# Designing an antibody Fv against a FeoC domain protein

The target is the transcriptional regulator HTH-type FeoC domain-containing protein from Legionellaceae.

Target sequence: MLLQIRDYIGRQGVVSTQQLAREFHLDLPALQPMLDLWVGKGIIRKCQEKANCQSTCFKCRIQSLEYYQYLS

Starting Fv, numbered sequentially along its heavy (H:) and light (L:) chains: VH: QVQLLESGAELARPGASVKLSCKASGYTFTDYHMQWVRQRPGQGLEWIGAIYAKDGFTRYSQKFKGKATLTADTSSSTASMQLSSLASEDSAVYYCARSKGIMDYWGQGTSVTVSS VL: DIQMTQSPSSLSASLGGKVTITCKANQDIFNSLAWYQHKPGKGPRLLIYYASTLQSGISSRFSGSGSGRDYSFSISNLEPEDAATYYCLQNFGKSLTFGGGTKLEIK

Modelled complex:
């Protein structure tokens, strides 16, 4: 799973956590440790801060889409 | 201290293949990608592709899929690019550059001349 | 399929002056943009990355700015050794794309 996530991000160039969750049928708590590992190895980076989240309506779920970029 | 030493100039006939090499020193080869970029005479820079030296994961420009094949040999800290089915438009200077998201060190370039 | 439109393709400027070069992407690239200097016979040299961060060892006469799709690069107090071709590079998408280049002559 760990390598398949890296390879997918590398093929896409940049992905959201929502896109990853759909592709791998995982929720965010399951994804986050694997993403953190690849960030720690310098293979991907978190490319957008969530200060610009547009979820201001009361129907907004959680948040903030996070994006990860492959660092080739 | 970081050095990328590219192989020497190549002369080839149309239809042939050549293999260019880029020997890395002064850093941990397996921690970085190696990128390949070309410049045709009178033209700008073009990205060809990248390889992750640790395990050989590759990304290619769509234009160069089928033309370029990237490999890396961790035992010799050498990245290589094979160019196949050479044509006159493949005559260019080819650069390697190491990267971790950013190409910060480049080789001196290898001239490839394809003449009929 | 991210395209970079770099302008101008060439320019000439006087010693001590200032020049500005622009790159425009056909989509948001989230500051994933670098600027390179290229002189004949040498490999390119990294000047600026992440749109505005100066590479270690590069003169502060070089600067970069911009966001979204629109990015600028400037050289102040021009010196003779600044004569070169300059390229932007985006590294956000599936592939890396250079701008078309700007040839700077110092007059």
């Amino acid at each position: 799973m760990l390598l398949q996530i890296r390879d997918y991000i590398g093929r896409q160039g940049v992905v959201s956590t929502q896109q990853l969750a759909r592709e791998f049928h995982l929720d965010l708590p399951a994804l986050q440790p694997m993403l953190d590992l690849w960030v720690g190895k310098g293979i991907i980076r978190k490319c957008q801060e969530k200060a610009n989240c547009q979820s201001t309506c009361f129907k907004c779920r959680i948040q903030s889409l996070e994006y990860y970029q492959y660092l080739s | 201290q970081v050095q990328l030493l590219e192989s020497g100039a190549e002369l080839a006939r149309p239809g042939a293949s050549v293999k260019l090499s880029c020997k890395a020193s002064g850093y941990t080869f397996t921690d970085y990608h190696m990128q390949w970029v070309r410049q045709r005479p009178g033209q700008g820079l073009e990205w060809i592709g990248a390889i992750y030296a640790k395990d050989g994961f590759t990304r290619y420009s769509q234009k160069f899929k089928g033309k370029a094949t990237l490999t890396a040999d961790t035992s010799s800290s050498t990245a290589s690019m094979q160019l196949s089915s050479l044509a006159s438009e493949d005559s260019a200077v080819y650069y390697c550059a190491r990267s971790k998201g950013i190409m910060d060190y480049w080789g001196q370039g290898t001239s490839v001349t394809v003449s009929s | 399929d991210i395209q970079m439109t770099q302008s101008p393709s060439s320019l000439s400027a006087s010693l001590g002056g200032k020049v500005t070069i622009t790159c425009k992407a056909n989509q948001d690239i989230f500051n994933s943009l670098a600027w390179y200097q290229h002189k004949p016979g040498k490999g390119p040299r990294l000047l600026i990355y992440y749109a505005s961060t100066l590479q270690s060892g590069i003169s502060s006469r070089f600067s970069g700015s911009g966001s979204g799709r629109d990015y600028s690069f400037s050289i102040s107090n021009l010196e003779p050794e600044d004569a070169a071709t300059y390229y932007c590079l985006q590294n956000f998408g599936k592939s890396l794309t250079f701008g078309g280049g700007t040839k700077l002559e110092i007059k």

All structures and changes in binding described here are computed predictions, not laboratory measurements.

## Variant 1

With valine in place of H:Lys100 and aspartate in place of L:Asn91, predicted binding is much weaker than for the starting design. Originally, the lysine grazes target Gly42, Leu71 and Ser72, and the asparagine's backbone hydrogen-bonds to target Gln69. The variant has no reliable pose, and neither change can be blamed alone. The starting design remains the running best.

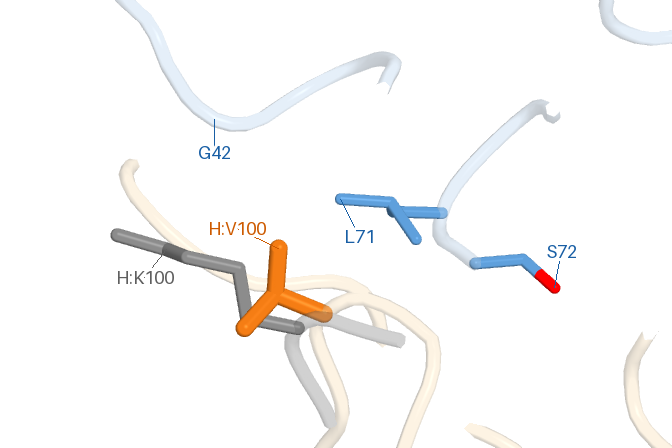
Valine (orange) in place of H:Lys100 (gray), overlaid on the earlier pose beside target Gly42, Leu71 and Ser72 (blue). Only one of the repeated predictions is pictured each time, with dashes for its possible hydrogen bonds; only those that persist from model to model count as bonds in the text.

## Variant 2

Tyrosine in place of L:Leu96 strengthens predicted binding and is carried forward. In this CDR-L3 position, leucine hardly reaches Ser72, the last residue of the target sequence. Tyrosine packs against it and hydrogen-bonds to its backbone, while H:Gln35 trades a hydrogen bond to that serine for packing. The ring's reach and polar tip probably suit this chain end.

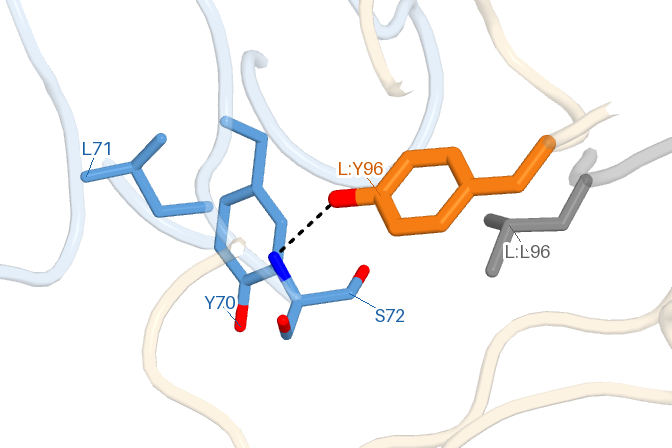
Tyrosine in place of L:Leu96, with target Tyr70, Leu71 and Ser72.

## Variant 3

Leucine in place of L:Lys94 makes the Fv much less likely to bind, by the model. Both side chains rest against target Gln12, so the contacts do not explain the loss. Lysine stays in CDR-L3.

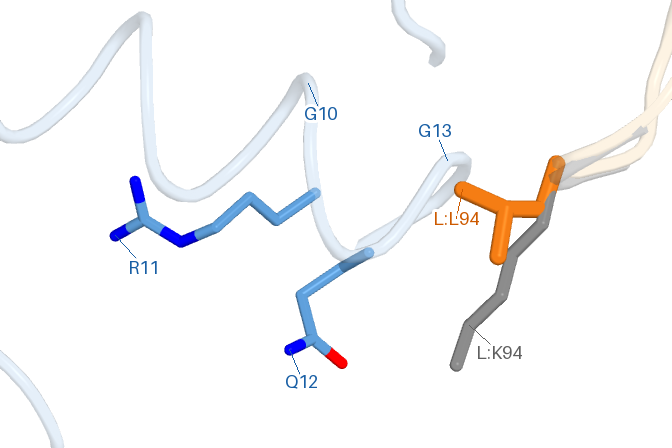
Leucine in place of L:Lys94, with target Gly10 through Gly13.

## Variant 4

This variant has alanine in place of H:Ile102 and arginine in place of L:Lys94, and its predicted binding is far weaker. Alanine loses isoleucine's faint contact with target Ser72. Arginine keeps the positive charge but exchanges packing on target Gln12 for a hydrogen bond to the Arg11 backbone. Either change could be responsible, and both are dropped.

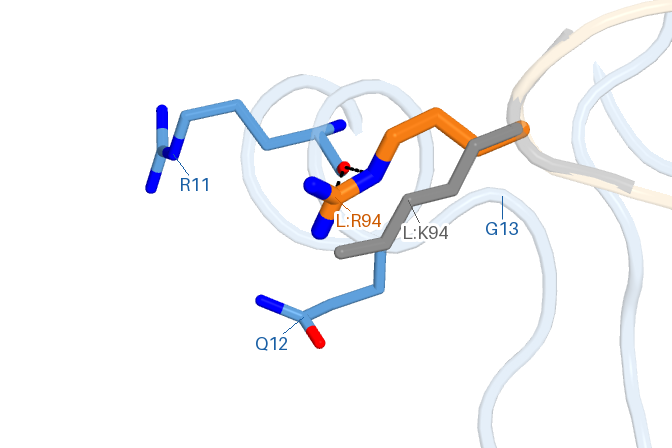
Arginine in place of L:Lys94, with target Arg11, Gln12 and Gly13.

## Variant 5

Tyrosine in place of H:Arg59 greatly weakens predicted binding. From CDR-H2, arginine spans separate stretches of the target, hydrogen-bonding to the Gly10 backbone and Ser72 while lying against Tyr70. Tyrosine instead meets target Leu3, Gln4 and Asp7 in a different pose. A rigid phenol probably cannot reproduce that bridge, and arginine is kept.

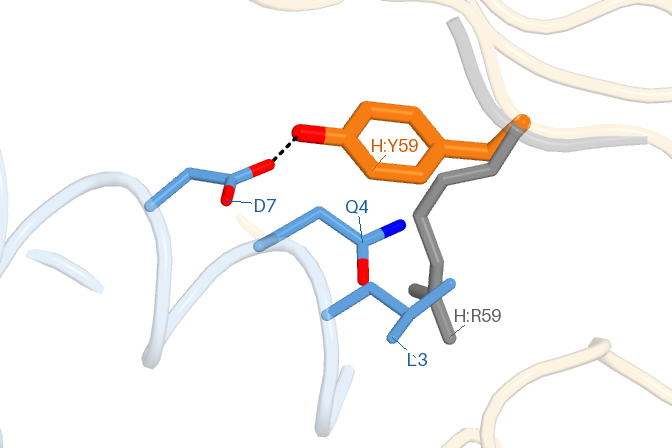
Tyrosine in place of H:Arg59 near target Leu3, Gln4 and Asp7, with the old binder overlaid on the new pose.

## Variant 6

With asparagine in place of H:Ser99, the model finds binding much less likely. This CDR-H3 residue still hydrogen-bonds to the backbone of target Ser72 and now packs there too, but H:Gly101 loses its backbone hydrogen bond to that serine. The larger side chain may disturb the loop, outweighing new contacts from H:Arg59 and L:Tyr96. The change is discarded.

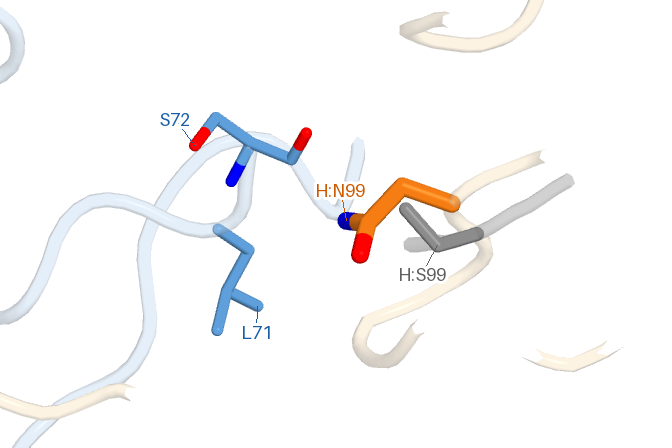
Asparagine in place of H:Ser99, with target Leu71 and Ser72.

## Variant 7

Glutamate in place of L:Lys94 leaves predicted binding far weaker than that of the running best. Packing on target Gln12 gives way to a hydrogen bond with the target's Met1 backbone in a different pose. Charge reversal may contribute, but neutral leucine also fares badly, as does the variant containing arginine. Lysine, which stays, may matter for both shape and charge.

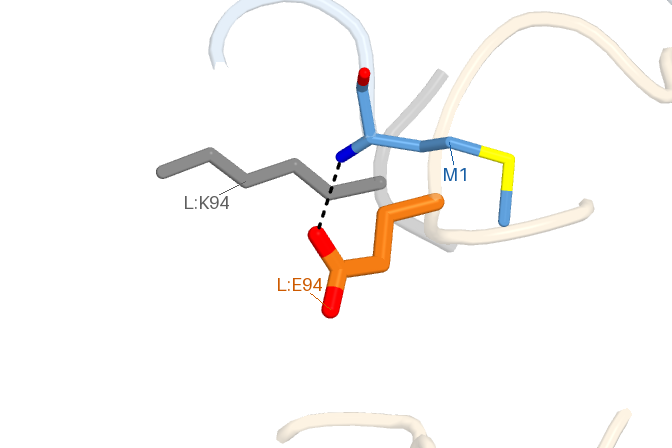
Glutamate in place of L:Lys94 near target Met1, with the old binder overlaid on the new pose.

## Variant 8

Putting glutamate in place of H:Lys100 makes binding far less likely, by the model. Lysine only skims target Lys41, Gly42, Leu71 and Ser72, yet without it no dependable pose emerges. Those light contacts do not explain the loss. The lysine may support the conformation of CDR-H3, which would also fit variant 1, and it is retained.

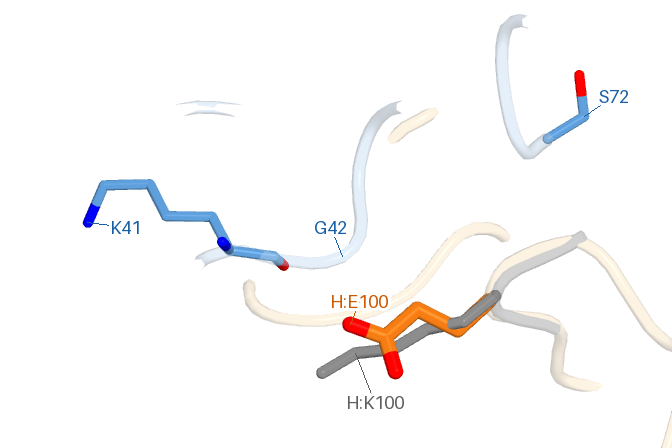
Glutamate in place of H:Lys100, overlaid on the earlier pose beside target Lys41, Gly42 and Ser72.

## Variant 9

Leucine in place of L:Gly93 gives weaker predicted binding and is not kept. Glycine brushes target Gly13, whereas leucine packs against Val14. The added hydrophobic contact may come at the cost of a CDR-L3 backbone shape that glycine adopts more easily.

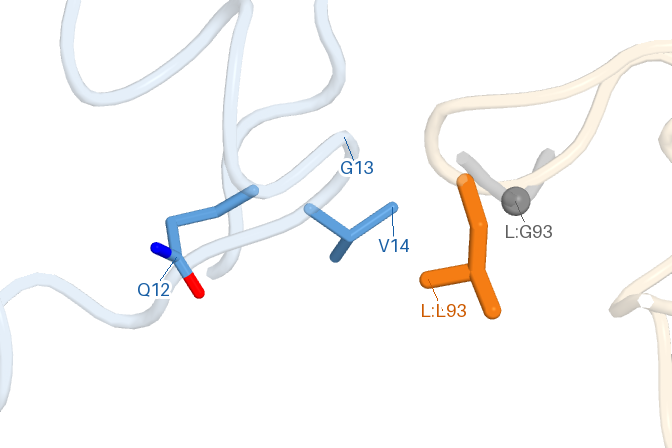
Leucine in place of L:Gly93, with target Gln12, Gly13 and Val14.

## Variant 10

With asparagine in place of both H:Gln35 and L:Phe30, predicted binding is stronger, making this the running best. In CDR-H1, the shorter amide largely withdraws from target Ser72. In CDR-L1, phenylalanine's packing on target Glu49 is replaced by hydrogen bonds to Arg45 and the Gln48 backbone, plus packing on Cys47. Nearby, L:Ser32 gains a hydrogen bond to target Arg45, and L:Phe92 reaches Cys47. A small amide seems well matched to this polar stretch, although neither change is tested alone.

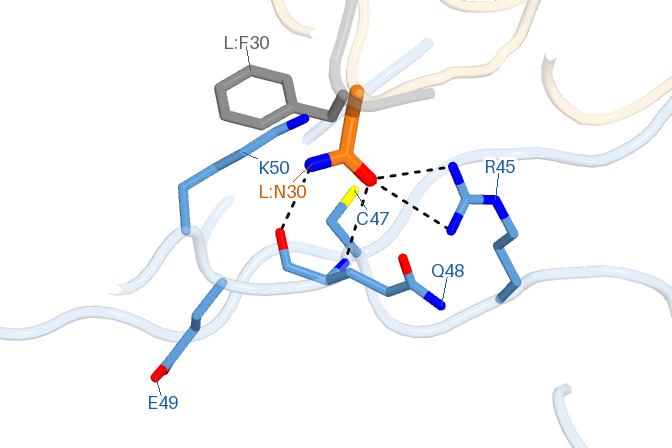
Asparagine in place of L:Phe30, with target Arg45 and Cys47 through Lys50.

## Variant 11

Valine in place of H:Tyr52 sharply weakens predicted binding. The CDR-H2 tyrosine lies against target Ile43, while valine manages only a glancing contact with Tyr70. Hydrogen bonds from H:His33 to target Tyr70 and from L:Ser32 to target Arg45 also disappear. Valine is probably too short to fill the ring's space, so tyrosine stays.

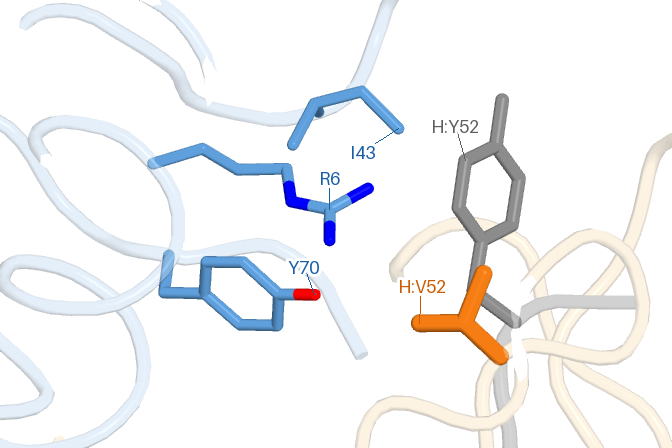
Valine in place of H:Tyr52, with target Arg6, Ile43 and Tyr70.

## Variant 12

Glutamine in place of L:Gly93 and leucine in place of L:Tyr96 together make predicted binding much weaker. Glutamine only grazes target Gly13 and Val14, and leucine gives up tyrosine's hydrogen bonding and packing at target Ser72. Packing by H:Arg59 on target Gly10 and by L:Asn30 on target Cys47 is lost too. Variants 2 and 9 suggest that both changes could contribute, and neither is kept.

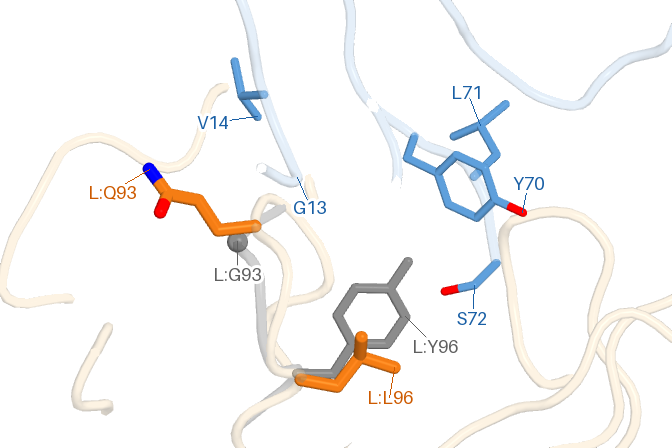
Leucine in place of L:Tyr96 and glutamine in place of L:Gly93, with target Gly13, Val14 and Tyr70 through Ser72.

## Variant 13

Alanine in place of H:Ser99 makes the Fv more likely to bind, by the model, and joins the running best. Serine's hydrogen bond to the target Ser72 backbone is lost, but H:His33 gains one to the target Leu71 backbone. H:Lys54 also comes near target Lys41, a potentially repulsive pairing. Taken with the asparagine result, this suggests that small size matters more than hydrogen bonding here.

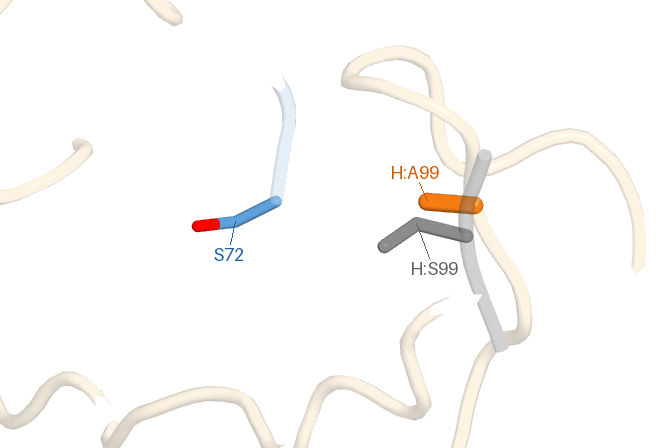
Alanine in place of H:Ser99, with target Ser72.

## Variant 14

With isoleucine in place of L:Asn30, predicted binding is far weaker. Asparagine's contacts with target Arg45, Cys47 and Gln48 vanish as the pose shifts, leaving isoleucine against target Leu2. L:Ser32 also loses its hydrogen bond to target Arg45. This supports a preference for a polar side chain here, and asparagine remains.

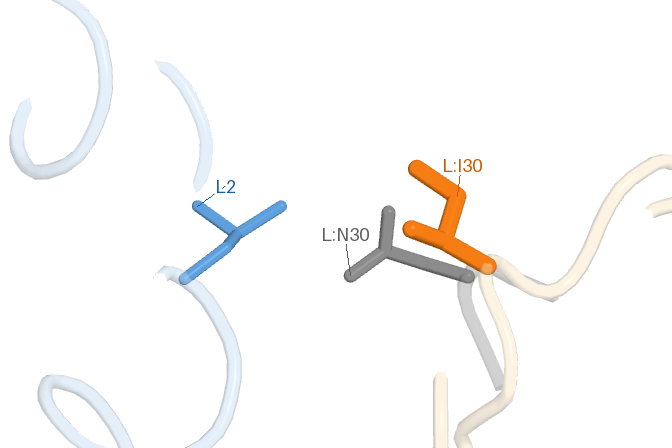
Isoleucine in place of L:Asn30 near target Leu2, with the old binder overlaid on the new pose.

## Variant 15

Glutamate in place of H:Asp55 makes binding much less likely, by the model. The CDR-H2 aspartate forms a salt bridge with target Arg6, whereas the variant cannot be placed with confidence. Since the charge is unchanged, the extra methylene probably upsets the geometry of the bridge or the loop. Aspartate is kept.

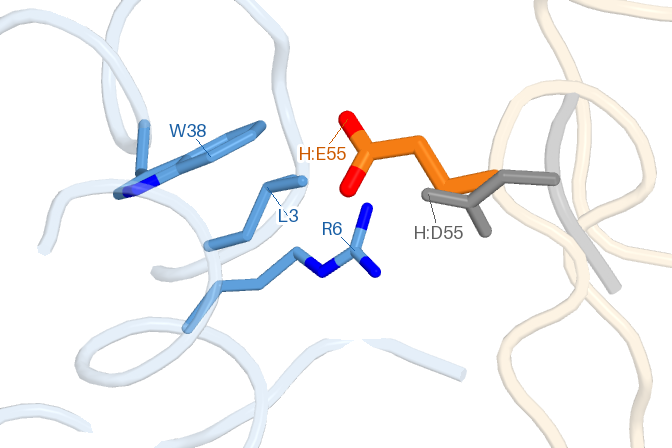
Glutamate in place of H:Asp55, overlaid on the earlier pose beside target Leu3, Arg6 and Trp38.

## Variant 16

Arginine in place of L:Tyr96 weakens predicted binding and is set aside. It preserves the hydrogen bond to the target Ser72 backbone but not the packing. H:Arg59 also stops packing on target Gly10, and L:Asn30 loses contacts with target Arg45 and Cys47. Tyrosine's ring appears to supply a fit that a flexible hydrogen-bond donor lacks.

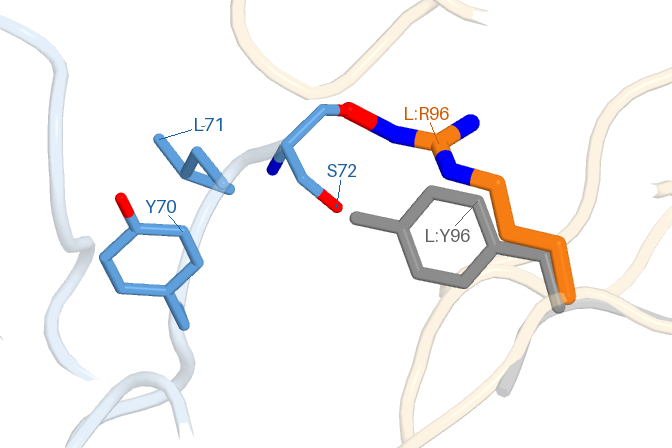
Arginine in place of L:Tyr96, with target Tyr70, Leu71 and Ser72.

## Variant 17

With tyrosine in place of L:Asp28 and leucine in place of L:Tyr96, the model finds binding less likely. In CDR-L1, a salt bridge to target Lys50 is exchanged for packing on Asn52 and Cys53. Leucine makes no lasting target contact, and H:Gly101 loses its bond to target Ser72, although L:Phe92 gains packing on target Gln69. Losing L:Tyr96 could suffice to explain the result, leaving the other change's effect uncertain. Both are dropped.

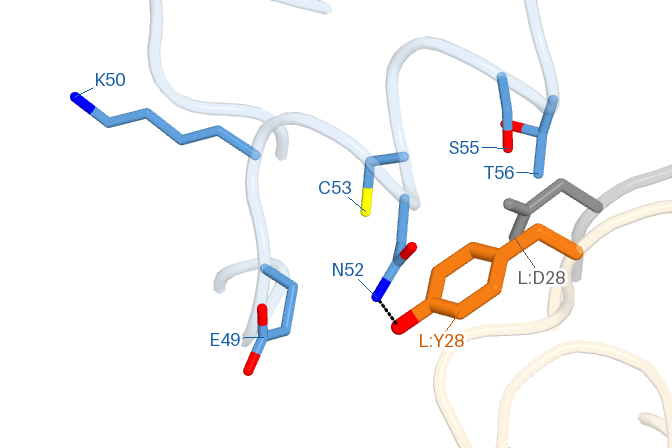
Tyrosine in place of L:Asp28, with target residues including Lys50, Asn52 and Cys53.

## Variant 18

Isoleucine in place of H:Gly101 gives far weaker predicted binding. Glycine hydrogen-bonds to target Ser72 backbone to backbone, while the variant finds no convincing pose. A branched side chain probably blocks this close approach or reshapes CDR-H3. The running best is unchanged.

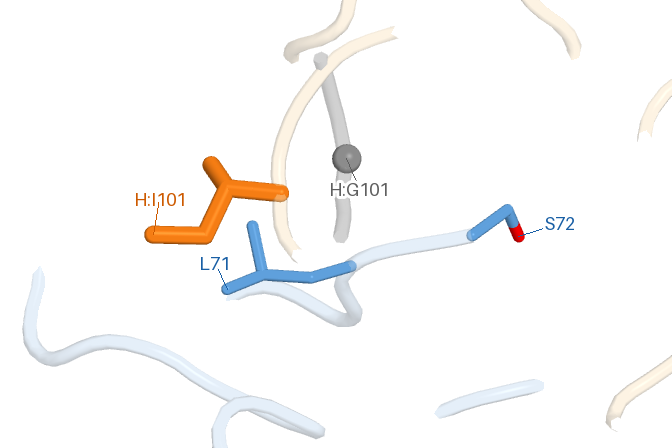
Isoleucine in place of H:Gly101, overlaid on the earlier pose beside target Leu71 and Ser72.

## The final design

The overall best is variant 13: VH: QVQLLESGAELARPGASVKLSCKASGYTFTDYHMNWVRQRPGQGLEWIGAIYAKDGFTRYSQKFKGKATLTADTSSSTASMQLSSLASEDSAVYYCARAKGIMDYWGQGTSVTVSS VL: DIQMTQSPSSLSASLGGKVTITCKANQDINNSLAWYQHKPGKGPRLLIYYASTLQSGISSRFSGSGSGRDYSFSISNLEPEDAATYYCLQNFGKSYTFGGGTKLEIK

It carries H:Asn35, H:Ala99, L:Asn30 and L:Tyr96. Its predicted binding is much stronger than that of the starting design, and its interface is modelled with confidence.

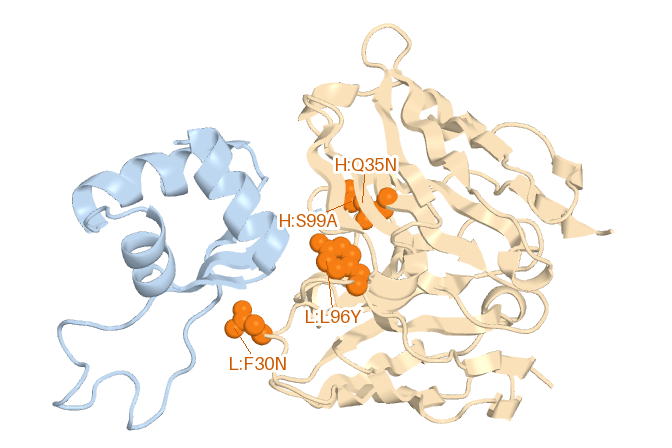
The final complex, with the target pale blue, the binder pale orange and side chains that differ from the start as orange spheres.

## What this target wants from a binder

The predictions favor a close fit around the end of the target sequence, Tyr70 through Ser72. H:His33, H:Arg59 and L:Tyr96 each combine packing with hydrogen bonding there, while small residues at H:99 and H:101 appear to let the CDR-H3 backbone approach. Alongside, the favored design sets the aromatic H:Tyr52 on target Ile43, H:Phe57 on target Asp7, Gly10 and Tyr70, and the short acid H:Asp55 against target Arg6.

On the light chain, the predictions favor a small polar side chain at L:30, facing target Arg45, Cys47 and Gln48, along with glycine at L:93 and lysine at L:94 beside target Gln12. They argue against added bulk at H:99, H:101 or L:93, a hydrophobic residue at L:30, a longer acid at H:55, and loss of the rings at H:52 or L:96. They also favor keeping H:Lys100, however slight its contact with the target.